A lone glycine sits among leucines, alanines and charged residues on the helical surface of the target, the flagellar protein FliS from Sphingorhabdus. The binder is a nanobody of 120 residues. All structures and effects on binding here are computed estimates, and none has been tested in the laboratory.

Target sequence: MLNPNYSRASAHYRTLALSSQIESADPHHLVALLYDELLLCINILTVQASKCDSLLLDPQAHRARSIIVALRAGLNFESGELAETLAGLYAALASELEDRLANPDPLRFAELRAGIESLAAAWKAIAER

Starting nanobody: QVQLVESGGGMVQPGGSLRLSCAASGFLLFLSRISWVRRAPGKGPEWVSTIDLGPGTTDYADSVKGRFTISRDNAKNTLYLQMNSLKPEDTALYYCAKDKLLRPYEYEYWGQGTQVTVSS

Predicted complex (target, then binder):
């Protein structure tokens, strides 16, 4: 299922200030960490969504975008239906994040978080196999 | 490149059983939320059942609870609907449909459907 040759993280993962942890972890675990970090960003943005007319320039928005870039870059080491599935999910995630950042609403952020939580859980289940 | 192909439909008497299959290609069912949707003659689409991604939960329309079971074989990338205790009102064209994960029940891909006919 997963390609073991990508056990080393890409340069994009290192730019997220996780470089030492990423270098020592297998690539499946690194993706799981990125999902967890993304969820932390989304939780903060959800709280701020009730307070702000726009979150486009929020520091957590910038971090979330960087995490999505890293996730998409990791697909360079994947092929087949896994890569195609994830490419579609990450493209949708990027688009839906931008929409919610431009028009903040805590309920719409909660929907985004639920989708990411489902993805993270499914990803961890692949690892346990 | 995304493709969903339903099969397993047919004619069956009331009280009978059928198992529908939906073969998926171009994406992993394990990382997708997939539903069975049916269209009875002269009616619009009716949601039947959904399986969430990963070790996710299943859900059913009230009209089929206890009679239908949705399941997934990840190795074959195939979705199933086991239909027991079939009734004439279950007669419909059955589709599997993939929704947009971040927009539940907005279906982005559909199969062509498989016909189920329940009659004496």

Numbering is sequential along each chain and follows no antibody scheme. At the start, the binder's CDR1 lies against target residues Glu81, Leu82, Thr85, Leu86, Ala122, Ala125 and Ile126. CDR2 meets target Ser118, and CDR3 covers the area around target Glu96 and that glycine, Gly115.

## Trial 1: All three loops

Would G26K/L53Y/G54S/L102Y make the binder better? Probably not; it looks far worse than the start, which remains the working design. Binder Gly26 originally makes a backbone hydrogen bond to target Glu81, while Leu102 nestles against target Ala92, Leu93, Glu96, Leu112 and Gly115. The variant cannot be placed reliably, so no single mutation takes the blame.

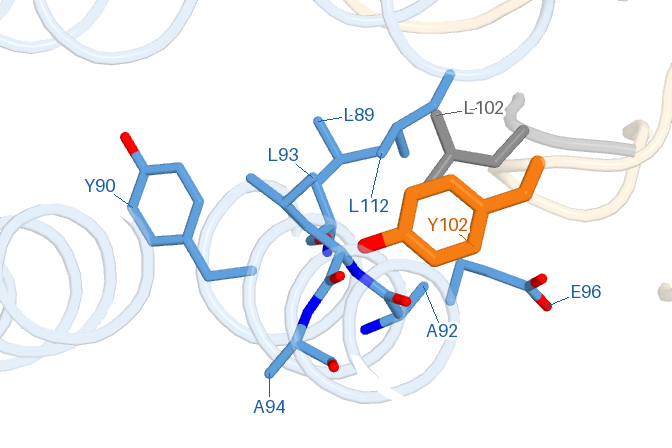
L102Y is overlaid on the earlier pose, with the old side chain gray, the new one orange and target residues, including Leu93, Glu96 and Leu112, blue. The close-ups each come from a single predicted structure, whose polar contacts are dashed; only those that persist from model to model count as bonds in the text.

## Trial 2: Positions 31 and 52

Could L31N/D52Y weaken the interaction with the target? Yes, it is predicted to weaken it. Binder Leu31 rests against target Thr85, Leu86, Ala122 and Ile126, whereas Asp52 only grazes target Ser118. The new contacts are uncertain, but a polar asparagine may suit that largely nonpolar patch poorly.

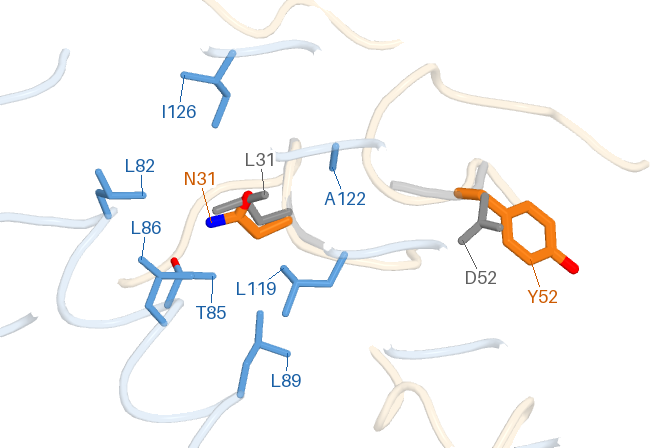
L31N/D52Y is overlaid on the earlier pose near target Thr85, Leu86, Ala122 and Ile126.

## Trial 3: Phenylalanine at 102

What is the effect of L102F on binding? Very favourable: predicted binding improves greatly, and this becomes the working design. The ring keeps the leucine's contacts and also reaches target Ile116, while its backbone gains a hydrogen bond to target Arg100. Binder Pro104 now settles against target Glu111. The larger, flat side chain probably fills the hydrophobic space beside target Gly115 more completely.

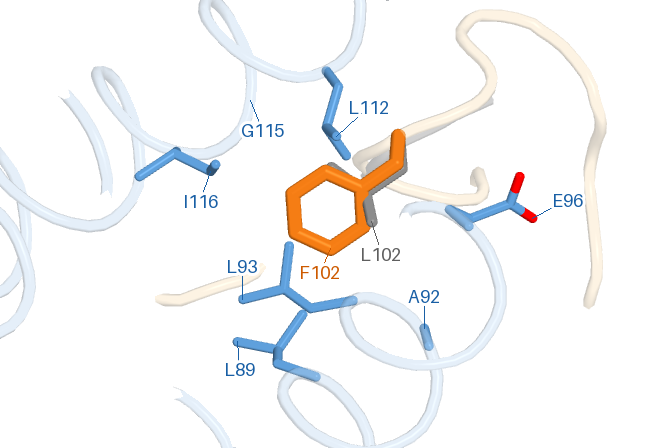
L102F is shown among target Ala92, Leu93, Leu112, Gly115 and Ile116.

## Trial 4: Positions 30, 31, 34 and 53

Would F30R/L31I/I34M/L53I compromise the binder's hold? Yes, the hold is expected to loosen. Binder Phe30 covers target Ala122, Ala125 and Ile126, of which arginine keeps only Ile126. Binder Ile31 adds target Ile126, Ile53 adds target Leu119 and Ala122, and Met34 makes no lasting contact. A charge on this nonpolar patch may outweigh those gains, although its effect is not isolated.

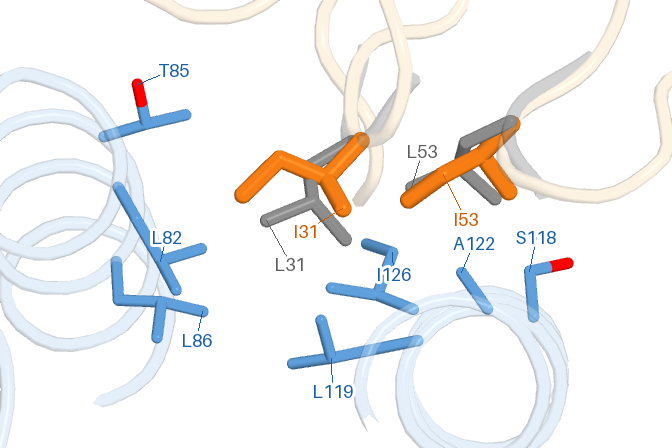
L31I/L53I is shown with target Thr85, Leu86, Ser118, Leu119, Ala122 and Ile126.

## Trial 5: Pairs in CDR1 and CDR2

Should F27V/L28M/L53I/G54N be considered a downgrade from the working design? Yes, a predicted downgrade. Binder Val27 and Met28 reproduce the old contacts around target Glu81 and Thr85. Binder Ile53 reaches target Leu119 and Ala122, and Asn54 forms a backbone-to-backbone hydrogen bond with that alanine. However, binder Phe30 loses target Ala122 and Pro55 loses target Ala125, so the local gains may unseat their neighbours.

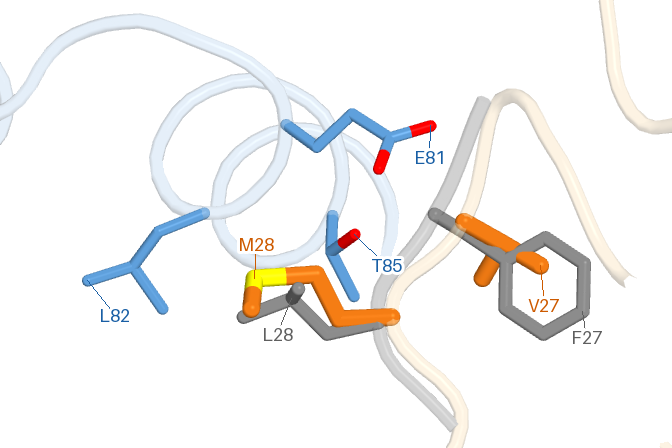
F27V/L28M is shown beside target Glu81, Leu82 and Thr85.

## Trial 6: Pairs in CDR2 and CDR3

Does G54M/P55F/F102Y/R103N make the binder stick better? No, predicted binding is far worse, and no dependable pose emerges. Asparagine cannot replace the salt bridges from binder Arg103 to target Glu96 and Asp99. Tyrosine also brings a hydroxyl to the mostly hydrophobic surroundings of binder position 102. Either could contribute, as could the bulkier CDR2.

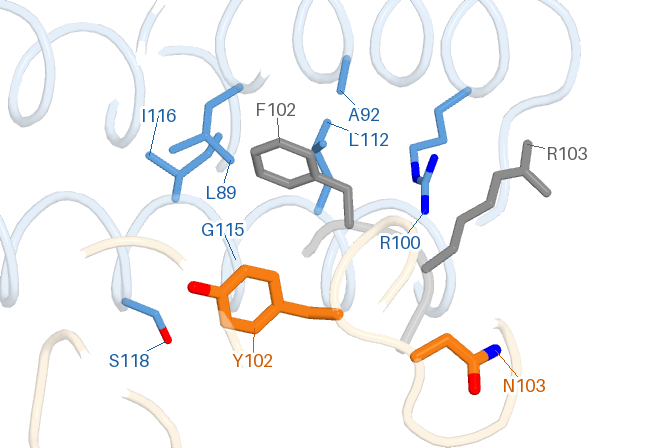
F102Y/R103N is overlaid on the earlier pose near target Ala92, Arg100, Leu112 and Ile116.

## Trial 7: Lysine at 102

Would F102K make the binder better? Probably not; it looks far worse. The model gives no trustworthy placement, but the lost ring lay against target Leu93, Leu112 and Ile116. Burying a charge there is probably costly, even with target Glu96 nearby.

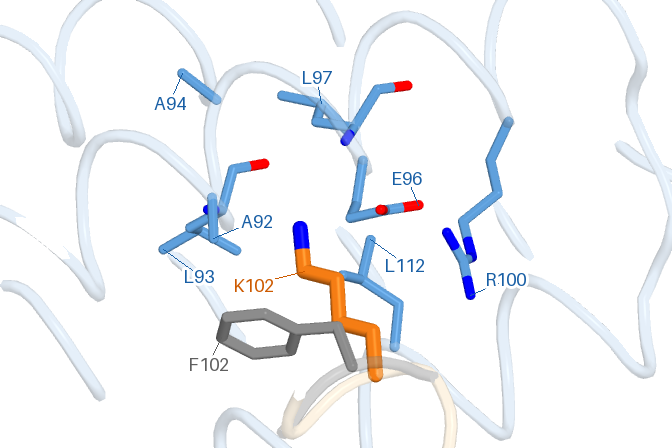
F102K is overlaid on the earlier pose among target Leu93, Glu96, Arg100 and Leu112.

## Trial 8: Isoleucine at 102

Could F102I weaken the interaction? Yes, it is expected to weaken it greatly, and its contacts cannot be assigned with confidence. Hydrophobicity alone seems insufficient. Isoleucine branches close to the backbone and may fit poorly where the ring extends toward target Ile116.

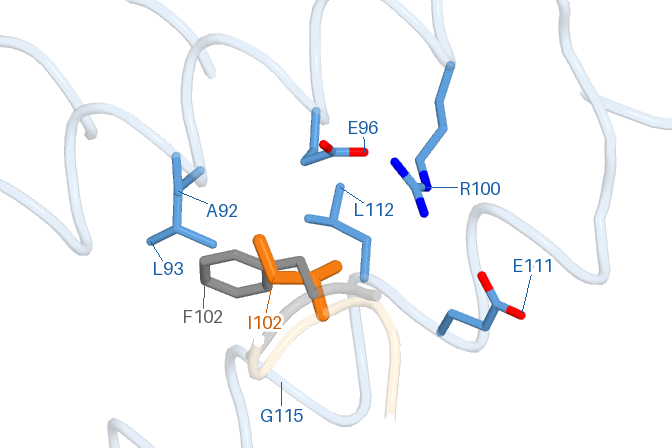
F102I is shown with target Ala92, Leu93, Leu112 and Gly115.

## Trial 9: Aliphatic replacements

What does F30V/D52L/F102V/P104A do to binding? Predicted binding suffers badly, and the pose is uncertain. Valines replace the binder's rings at target Ile126 and Ile116, and alanine replaces the proline against target Glu111. Valine at 102 may share isoleucine's difficulty, though the other mutations cloud the comparison.

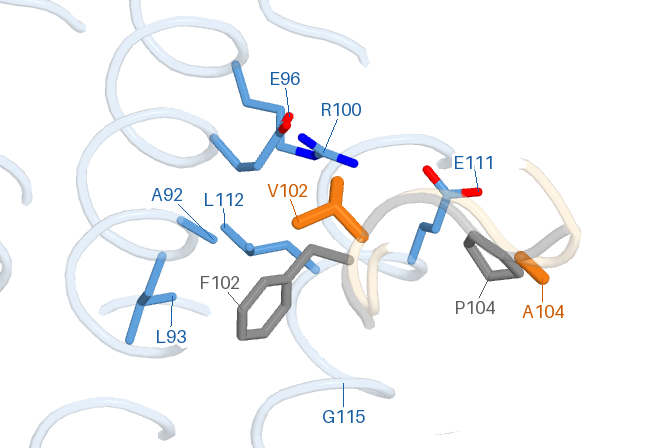
F102V/P104A is overlaid on the earlier pose near target Leu93, Glu111 and Leu112.

## Trial 10: Positions 30, 34, 99 and 105

Would F30G/I34M/D99S/Y105G compromise the binder's hold? Unlikely; the hold is predicted to tighten, and all four mutations enter the working design. Binder Gly30 merely brushes target Ala122, giving up the ring's contacts with target Ala125 and Ile126. Binder positions 34, 99 and 105 make no steady contact before or after, so the contacts do not explain the gain.

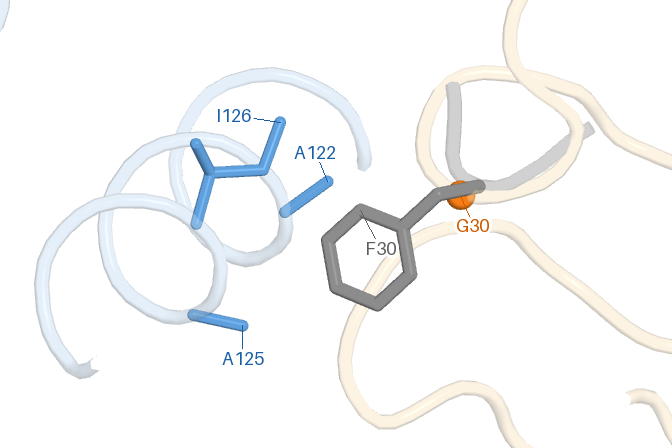
F30G is shown beside target Ala122, Ala125 and Ile126.

## Trial 11: Positions 26, 30, 53 and 102

Is G26T/G30Y/L53Q/F102D a downgrade from the working design? Yes, a large predicted downgrade, with no reliable pose. Aspartate puts a negative charge where binder Phe102 meets hydrophobic residues and target Glu96. Glutamine replaces the leucine against target Ser118, Leu119 and Ala122. Both plausibly sacrifice nonpolar packing.

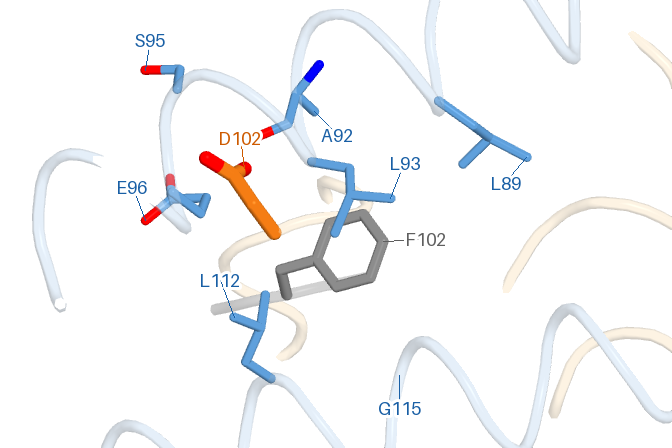
F102D is overlaid on the earlier pose among target Leu93, Glu96 and Leu112.

## Trial 12: Positions 30 and 99

Does G30F/S99A make the binder stick better? Yes, modelled binding improves, and both mutations join the working design. Binder Phe30 again covers target Ala122, Ala125 and Ile126, while Ala99, like the serine, has no lasting target contact. The restored ring is a plausible cause, but the two mutations are not tested separately.

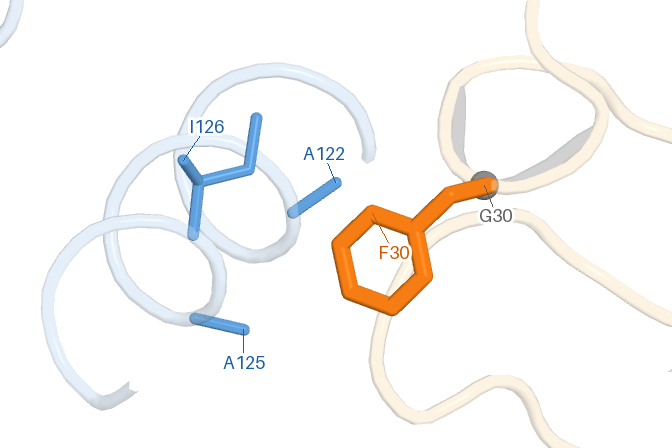
G30F is shown against target Ala122, Ala125 and Ile126.

## Trial 13: Positions 26, 52, 55 and 104

Would G26N/D52H/P55D/P104N make the binder better? Probably not; it looks far worse. The hydrogen bonds from binder Gly26 to target Glu81 and from Asp52 to target Ser118 disappear. Binder Asp55 makes no steady contact, and Asn104 only skims target Glu111. Binder Phe30 and Leu31 also lose contacts around target Ala122 to Ile126, suggesting a wider loosening.

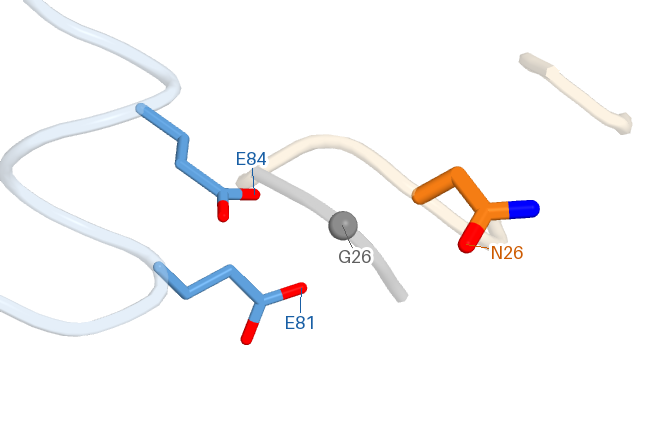
G26N is shown near target Glu81 and Glu84.

## Trial 14: Positions 27 and 102

Could F27Q/F102M weaken the interaction? Yes, the predicted loss is large. Binder Gln27 sits more closely against target Thr85. Binder Met102 keeps target Leu93, Glu96, Leu112 and the backbone bond to Arg100, but loses target Ala92, Gly115 and Ile116. A flexible chain seems a poor substitute for the broad ring, although F27Q may contribute.

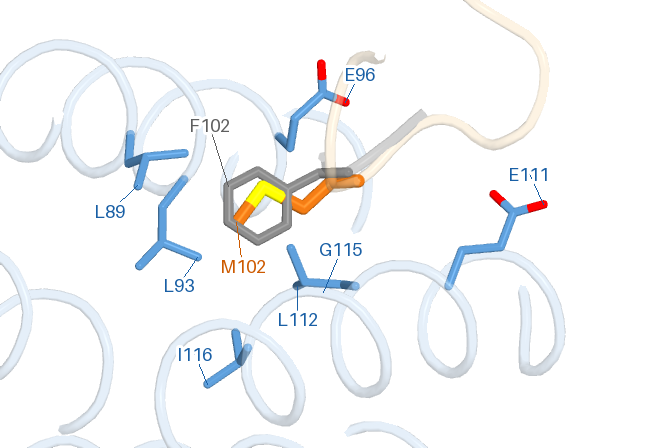
F102M is shown among target Leu93, Glu96, Leu112, Gly115 and Ile116.

## Trial 15: Positions 31, 32, 54 and 103

How does L31Y/S32A/G54K/R103Y affect binding? Very unfavourably: computed binding falls sharply. Binder Tyr31 trades target Leu86 for Leu82, Leu119 and Trp123, and Lys54 meets target Ala121. Yet binder Tyr103 loses the salt bridges to target Glu96 and Asp99, and Phe30 slips off target Ala125. The added contacts apparently do not compensate.

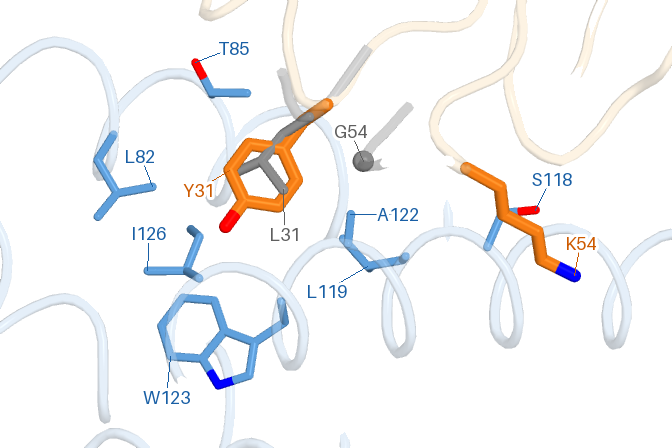
L31Y/G54K is shown with target Leu82, Thr85, Leu119, Ala122 and Trp123.

## Trial 16: Positions 103 and 104

Would R103Q/P104I compromise the binder's hold? Yes, a weaker hold is expected. Binder Ile104 keeps contact with target Glu111 and adds a backbone hydrogen bond to it, while Leu31 loses target Ala122. Binder Gln103 still touches target Glu96 but forms no salt bridges. Those bridges may be worth more than relief from the like charges of target Arg100 and Arg108.

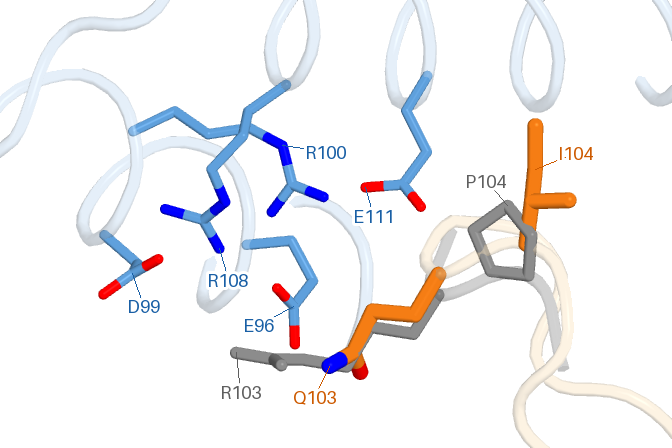
R103Q/P104I is shown with target Glu96, Asp99, Arg100, Arg108 and Glu111.

## Trial 17: Positions 28, 52, 101 and 103

Should L28H/D52P/L101I/R103Y count as a downgrade? Yes, it is predicted to be a large one. Binder His28 loses the leucine's contacts with target Glu81 and Leu82 and its backbone bond to Thr85. Binder Pro52 drops the bond to target Ser118, Ile101 keeps target Leu89 but loses Gly115, and Tyr103 again lacks the salt bridges. With losses in every loop, no single cause stands out.

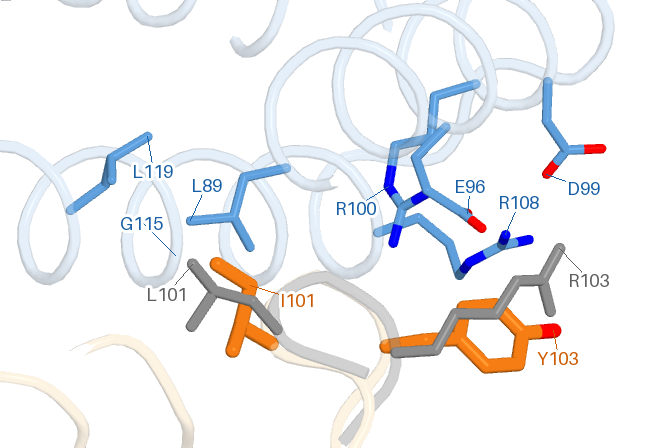
L101I/R103Y is shown near target Leu89, Glu96, Asp99 and Gly115.

## What does this target want from a binder?

The best design overall comes from trial 12. It differs from the start by I34M/D99A/L102F/Y105G and is predicted to bind far better, with a confidently modelled interface.

Final nanobody: QVQLVESGGGMVQPGGSLRLSCAASGFLLFLSRMSWVRRAPGKGPEWVSTIDLGPGTTDYADSVKGRFTISRDNAKNTLYLQMNSLKPEDTALYYCAKAKLFRPGEYEYWGQGTQVTVSS

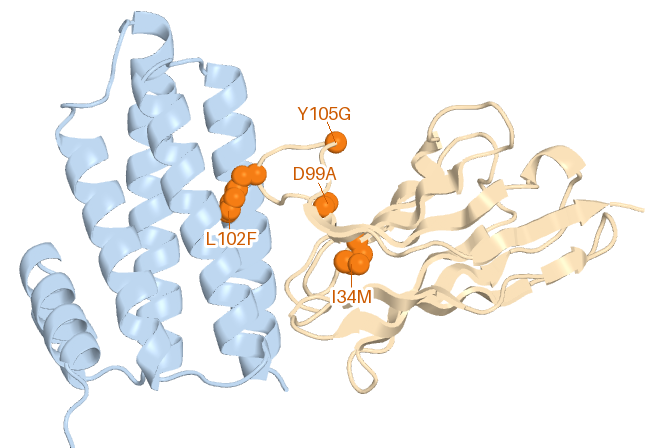
The final complex shows the target in pale blue, the binder in pale orange and the side chains that differ from the start as orange spheres.

Above all, the predictions favour phenylalanine at binder position 102, against target Ala92, Leu93, Leu112, Gly115 and Ile116. Leucine, isoleucine and lysine fare far worse in direct comparisons, and tyrosine, valine, aspartate and methionine appear only in much poorer combinations. Beside it, the favoured design has Leu101 on target Leu89, Pro104 on target Glu111, and Arg103 pairing with target Glu96 and Asp99. Every variant lacking that arginine ranks lower, though each carries other mutations.

In the other loops, the predictions favour hydrophobic binder residues: Leu28 at target Leu82, Phe30 and Leu31 around target Ala122 and Ile126, and Leu53 at target Leu119. Binder Gly26 and Asp52 add hydrogen bonds to target Glu81 and Ser118. These preferences rest on combined mutations and are less certain. Overall, the models argue against placing charged or polar groups on the nonpolar patches, and against trading salt bridges and hydrogen bonds for extra contacts elsewhere.